The starting design is an 84-residue minibinder that rests its second and third helices on the strands and loops of a collagen-like protein from an Acidobacteriota bacterium. All structures and binding effects here are computed predictions, not measurements.

Target: MWACLAPGPAGPAGPQGATGPDGPQGMQGIPGPAGPAGTPALSGYEIVRGPTLEVAPFWDSDYLTVECPPGKRVVGGGYDGNSINPYISAPIDIPPIDGRGWGVQGYNGVGIFRQIRVYAICVNAQ

Starting binder: SEAIEFIIRVLRGVDDLDKTEIVTAVRKVKPKADPNYESFSDEVRERIRAFNRTAIQHVHGRATREEVSEATRKAIEALEESLQ

Co-folded model of the target and the binder:
Amino acid sequence: MWACLAPGPAGPAGPQGATGPDGPQGMQGIPGPAGPAGTPALSGYEIVRGPTLEVAPFWDSDYLTVECPPGKRVVGGGYDGNSINPYISAPIDIPPIDGRGWGVQGYNGVGIFRQIRVYAICVNAQ
Amino acid sequence: SEAIEFIIRVLRGVDDLDKTEIVTAVRKVKPKADPNYESFSDEVRERIRAFNRTAIQHVHGRATREEVSEATRKAIEALEESLQ
């Protein structure tokens, strides 16, 4: 029992105690998750890349897309591709992934197969 | 040919499609990368390319539905002529 000594013997039980075997008054629960940071410029930065795909000679690429992981949004994007002239390279504006992806379509202006690969630059959504 | 007829069927449905469905249609009408696809005439290839480009521009808010419909009609015409 004594587990706990306040002033005096025989612990009143407890008063009140307010306290029992708490250690030093500082026993707080585990801190909750941090609140959202104040406005950090960016957090969770990553580049997400789609697969490398072929584009036939003198033909358009497929419409290529890449999506940021859940919980992130796109803040930039582009493509890797030699001799590929893009018609579009832009954030995706179709549900349900509007704001979370990048879309590219382009033209292979040479007489051999070329390759293209789309990427998105992603950060945590706030 | 069966490929041309399939593409025509896809194109005939485009006016009823939303933007997500238009992306799927664009992927269906593009001939697979194949060095032997020269069996499509230059006119047919250019009309398919014009449809694909215009449709994706529409998905991104840079072309109107009417522009997609016109590109669709022109592609169908070229494809139907190539069946004859």

At one end of the interface, the binder's K30, R45 and R49 gather around the target's W59 and its acidic neighbors D60 and D62. At the other, the binder's H60 settles among the target's Y63, I88 and A90, while K19 and V59 lean on the target's I94. Each replacement below is made in the binder, and each variant is built from and compared with the running best, initially this design.

Is V23->S + R27->H + R62->G predicted to be an upgrade? No, a large downgrade. V23 lay against the target's Y63, R27 hydrogen-bonded to that residue's backbone, and R62, in a loop, touched the target's I88. With all three shortened, the binder has no reliable placement, and no single replacement can be blamed.

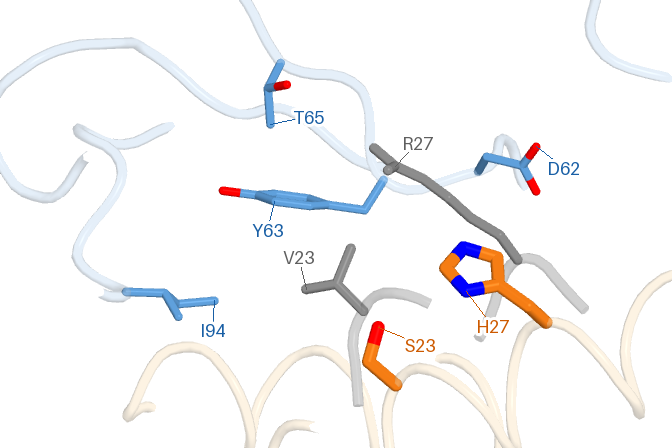
R27->H and V23->S near the target's D62, Y63, T65 and I94, with old side chains gray, new ones orange and target residues blue. Here and below, any dashes link polar atoms that lie close in one sampled model; the discussion ignores those that don't recur across predictions.

How does predicted binding shift, if at all, with K30->I + R45->L + H60->L? It shifts downward. K30 formed a salt bridge with the target's D62, R45 rested on its W59, and H60 hydrogen-bonded to its Y63. Hydrocarbon side chains cannot make those polar links, which may be why the binder's position becomes uncertain.

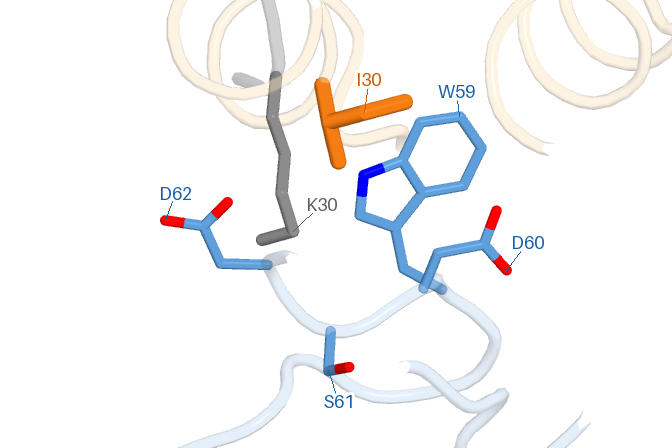
K30->I beside the target's W59, D60, S61 and D62.

Does K30->N + R45->E + R53->L render the modelled binder less effective? Yes, far less, and no dependable arrangement emerges. Three positive charges disappear, including that of R53, which lay on the target's Y87, and a negative one arrives. That plausibly suits the target's D60 and D62 poorly.

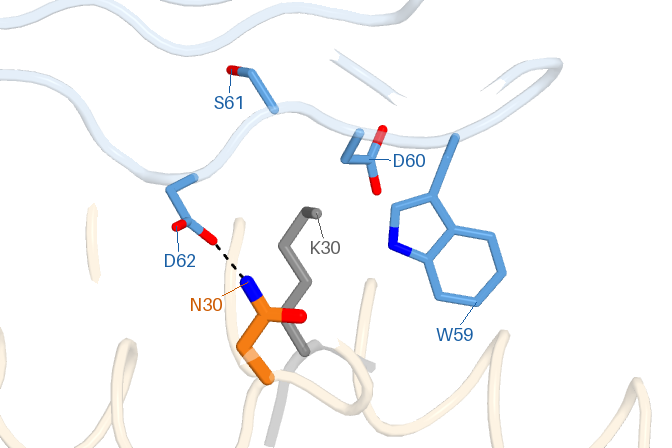
K30->N with the target's W59, D60, S61 and D62.

What is the verdict on Y37->R: tighter, looser or the same predicted binding? Tighter. In helix 2, tyrosine lay against the target's W59, yet arginine makes no lasting contact. The gains appear elsewhere: the binder's P35 meets W59, K30 presses against the target's D60, and H60 hydrogen-bonds to the backbone of the target's P91. The benefit may therefore be indirect. This variant becomes the running best.

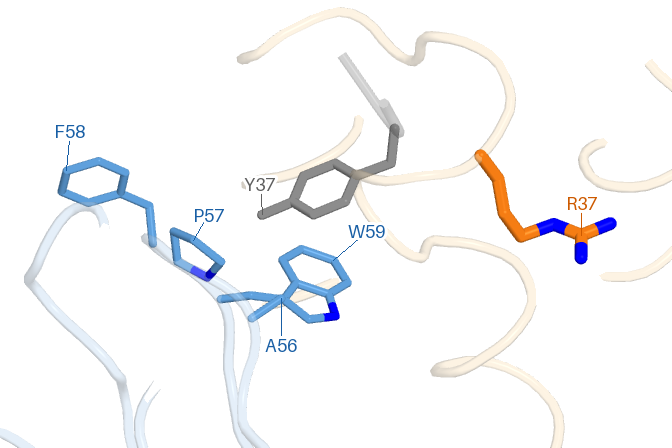
Y37->R near the target's A56, P57, F58 and W59.

Would I56->M be expected to strengthen the grip? No, it weakens it greatly. Methionine, in helix 3, keeps isoleucine's contact with the target's Y63 and also reaches I88, while the binder's R62 gains a backbone hydrogen bond to the target's Y87. However, K19, T20 and V23 in helix 2 let go of the target's I94, P95 and Y63. The longer side chain may unseat the neighboring helix.

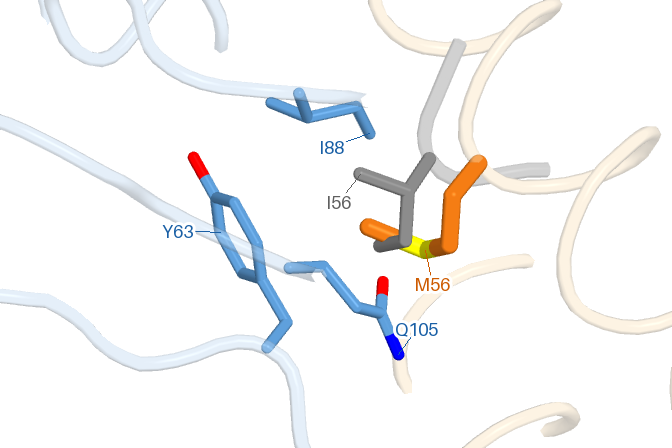
I56->M among the target's Y63, I88 and Q105.

Would K19->M + V23->Y + R45->W likely compromise the predicted hold? Yes, severely. The original residues lay on the target's I94, Y63 and W59 respectively, and the variant cannot be placed with confidence. Crowding by the new rings is one possible cause.

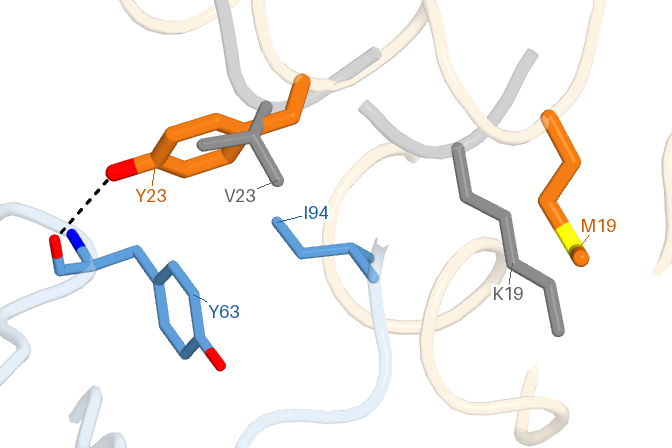
V23->Y and K19->M beside the target's Y63 and I94.

Is T20->L an upgrade in the predictions? No, a downgrade. T20 in helix 2 hydrogen-bonded to the backbone of the target's P95. Leucine lies against the target's I94 instead, and the binder's P35 leaves W59. The nonpolar contact apparently fails to repay the lost bond.

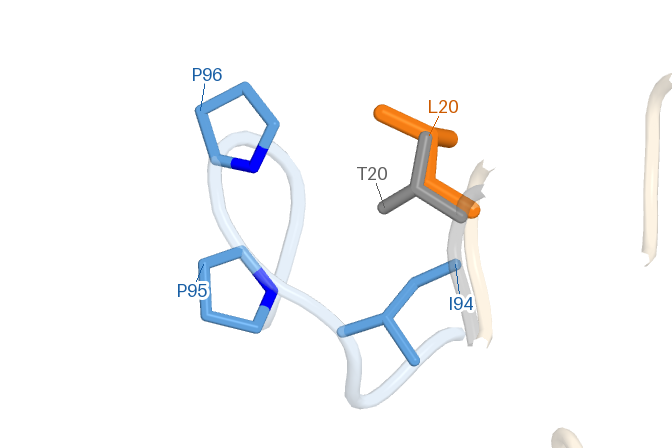
T20->L next to the target's I94, P95 and P96.

Which way does computed binding move with K30->R + A33->M + R45->V? It stays about level. Arginine preserves lysine's salt bridge to the target's D62 and its bond to the D60 backbone, and adds one to the S61 backbone. Methionine and valine both touch the target's W59, as their predecessors did. Around that ring, the binder's D34 and R37 make contact while position 30 and P35 withdraw. Gains and losses may cancel, and the running best stands.

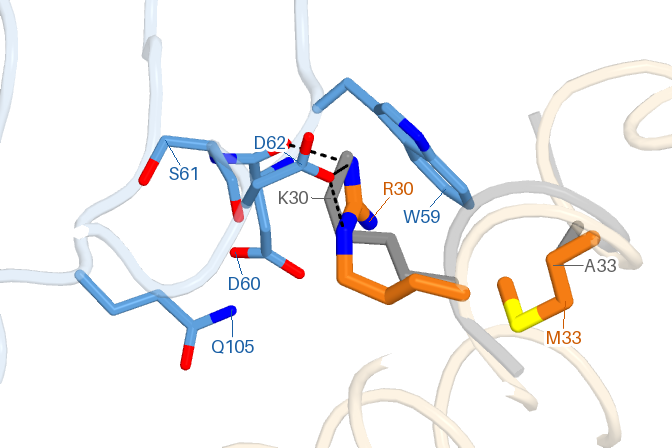
K30->R and A33->M with the target's W59, D60, S61, D62 and Q105.

Does H60->R make the binder less effective in the predictions? Yes, less effective. H60 in helix 3 nestled among the target's Y63, I88, A90 and I92, hydrogen-bonding to Y63 and the P91 backbone. Arginine retains only the I88 contact, and the binder shifts, gaining contacts at the target's W59 but releasing I94. A long, charged side chain seems a poor match for this largely nonpolar pocket.

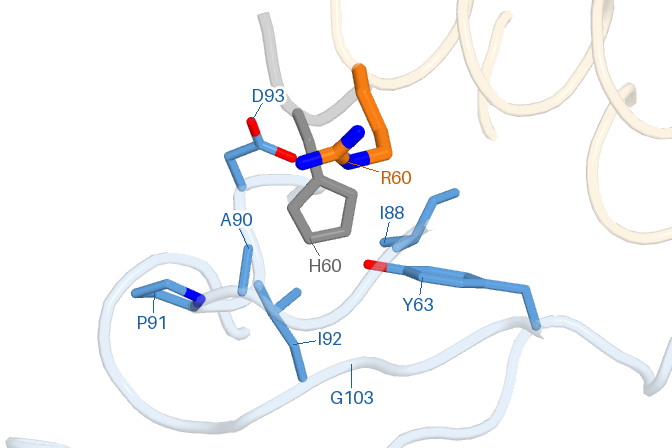
H60->R amid the target's Y63, I88, A90, P91 and I92.

Is R45->W alone predicted to bind tighter, looser or the same? Much looser. Tryptophan in helix 3 touches the target's W59 just as arginine did, and the only contact lost is between the binder's P35 and W59. That hardly explains so large a drop. Since valine was tolerated here alongside other replacements, bulk may matter more than the missing charge.

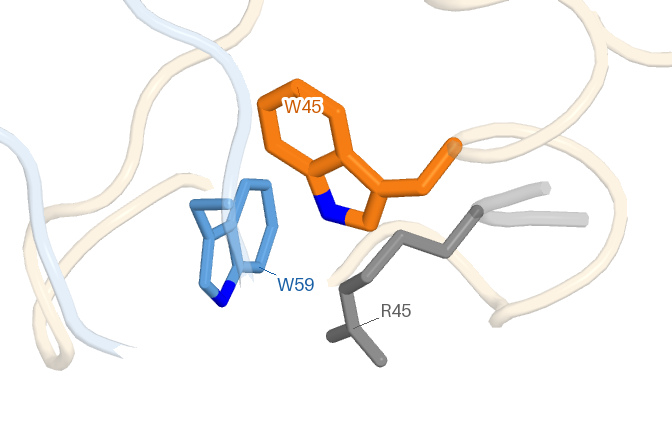
R45->W against the target's W59.

Would H60->Y strengthen the modelled grip? No, it weakens it. Tyrosine keeps histidine's hydrogen bonds and most of its packing, exchanging the target's I92 for D93. Farther off, the binder's F40 and I48 reach the target's W59, but K30 loses its hold on the target's D60. The larger ring may fit only by nudging the rest of the interface.

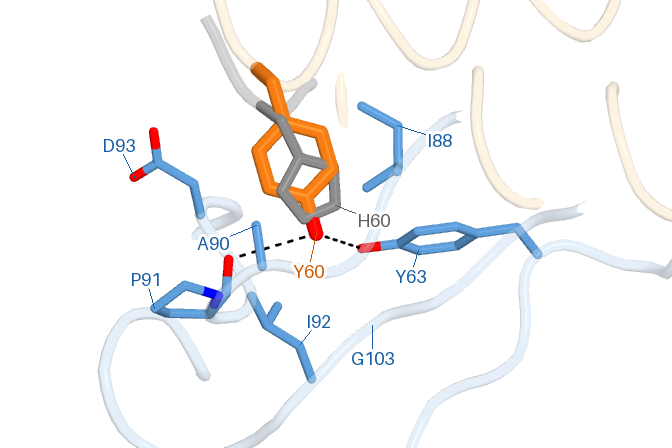
H60->Y with the target's Y63, I88, A90, P91, I92 and D93.

Is H60->M expected to compromise the hold? Yes, badly, leaving the binder without a trustworthy position. Methionine is flexible and cannot reproduce histidine's hydrogen bonds to the target's Y63 and P91, suggesting that nonpolar character alone does not satisfy this pocket.

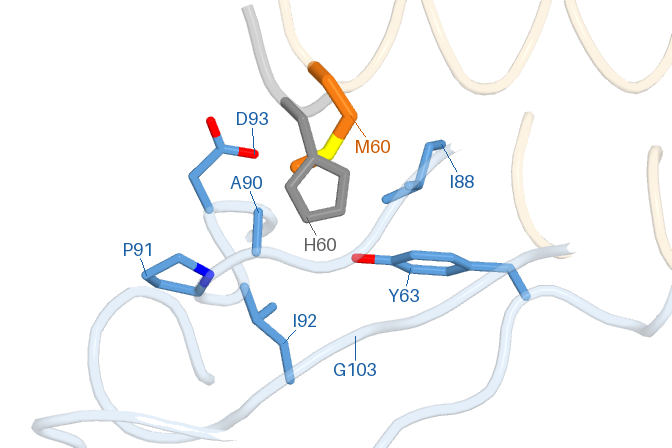
H60->M near the target's Y63, I88, A90, P91 and I92.

Does R53->V count as a predicted upgrade? No, a downgrade. Both side chains touch the target's Y87 from helix 3, so the contacts leave the result unexplained. Valine's lower preference for helices, or the loss of positive charge near the target's D60, could contribute.

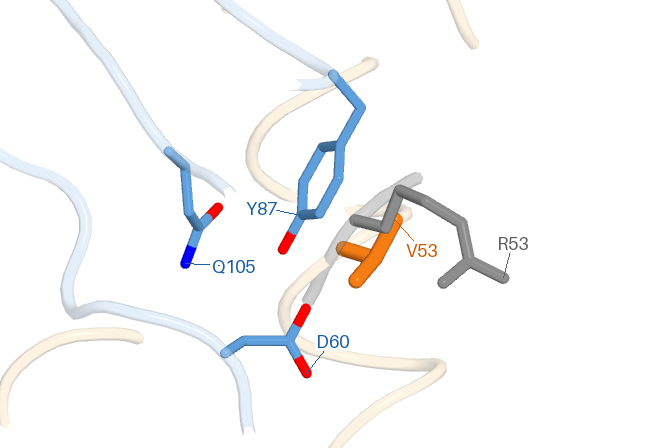
R53->V beside the target's D60, Y87 and Q105.

How does predicted binding respond to K19->L + R49->K + R62->F? It shifts sharply downward. Leucine stays on the target's I94, but phenylalanine only grazes I88. Lysine at 49, in helix 3, still touches the target's W59 and D60 yet loses arginine's salt bridge to D60 and its contact with Y107. The binder's R53 takes up a bridge to D60, apparently without making up the loss. R49->K is a plausible culprit, though it is not tested alone.

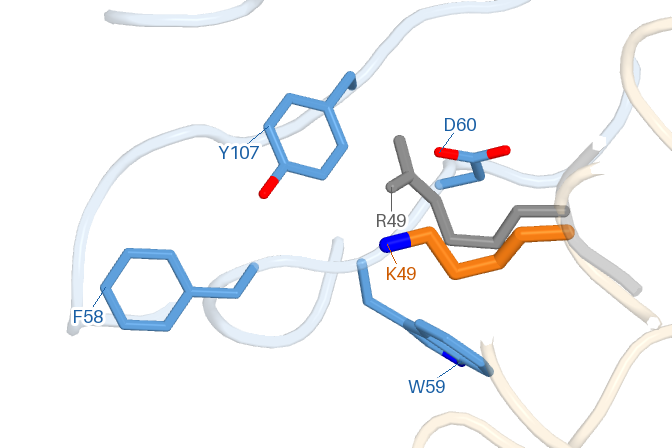
R49->K among the target's F58, W59, D60 and Y107.

Does H60->N leave the modelled binder less effective? Yes, less effective. Asparagine can form hydrogen bonds, but here it makes neither of histidine's and touches only the target's I88. It is probably too small to span the pocket.

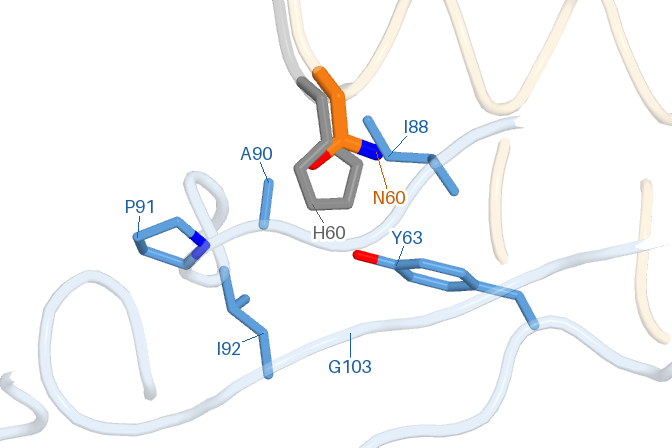
H60->N with the target's Y63, I88, A90, P91 and I92.

What is the predicted verdict on K30->R + H58->Y + H60->N? Looser. Arginine maintains lysine's links to the target's D60 and D62, and position 58 stays clear of the target before and after. Asparagine again keeps only the target's I88. H60->N is a setback by itself, and its companions do not rescue it.

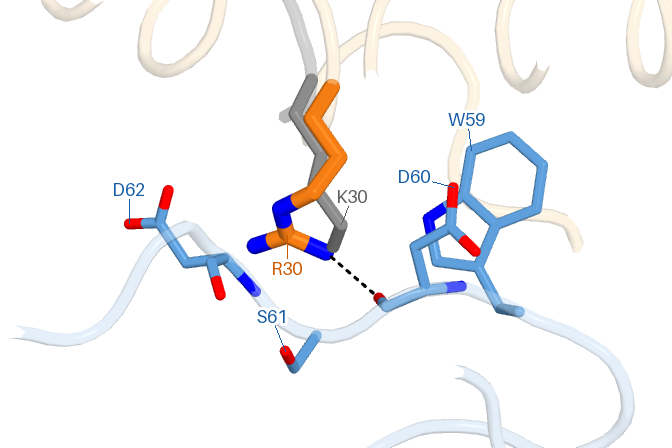
K30->R alongside the target's W59, D60, S61 and D62.

Would D18->N + P31->K + Q57->S strengthen the predicted grip? Yes, greatly. None of the new side chains holds a steady contact, and of the old ones only Q57, in helix 3, even brushed the target, at Y87. The changes show up around the target's W59: the binder's D34 hydrogen-bonds to it, P35 leaves it, and R37 reaches the target's A56. D34 also comes close to the target's like-charged D62. Removing proline may let helix 2 settle differently, and the added net positive charge may suit the acidic patch, but no replacement can be credited alone. This variant becomes the running best.

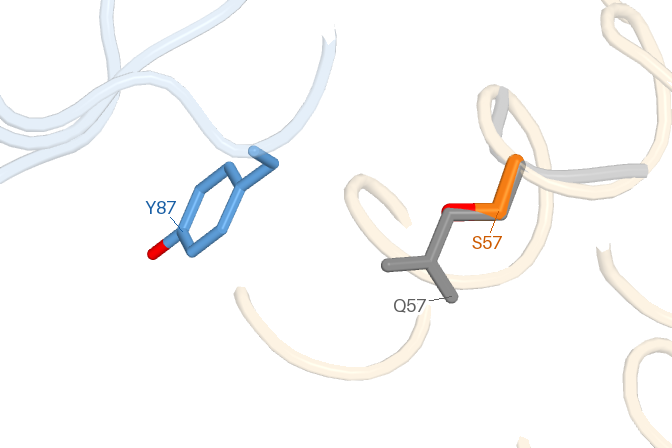
Q57->S near the target's Y87.

The best design overall carries D18->N + P31->K + Y37->R + Q57->S. It is predicted to bind far better than the starting design, with a confidently modelled interface.

Final binder: SEAIEFIIRVLRGVDDLNKTEIVTAVRKVKKKADPNRESFSDEVRERIRAFNRTAISHVHGRATREEVSEATRKAIEALEESLQ

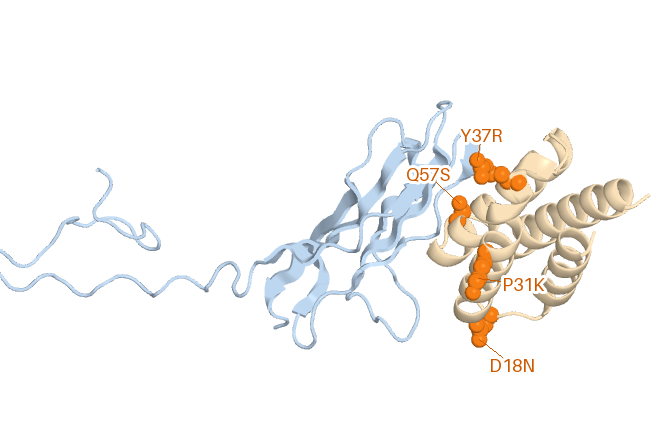
The final complex, with the target pale blue, the binder pale orange and side chains that differ from the start as orange spheres.

The predictions favor a binder that holds both ends of this site. In the pocket formed by the target's Y63, I88, A90, P91 and I92, they favor histidine at binder position 60, a compact ring that both packs and hydrogen-bonds. Arginine, tyrosine, methionine and asparagine all fare worse. Nearby, they favor isoleucine at 56, threonine's hydrogen bond at 20, and keeping the contacts of K19, V23 and R27, though those three are changed only in combinations.

Around the target's W59, D60 and D62, the favored binder has lysine or perhaps arginine at 30, and arginine at 37, 49 and 53, although the evidence for 30 and 49 also comes from combined replacements. The predictions discourage tryptophan at 45 and trading polar links for nonpolar bulk. They favor leaving the central contacts intact and making changes at the margins, where both improvements arise.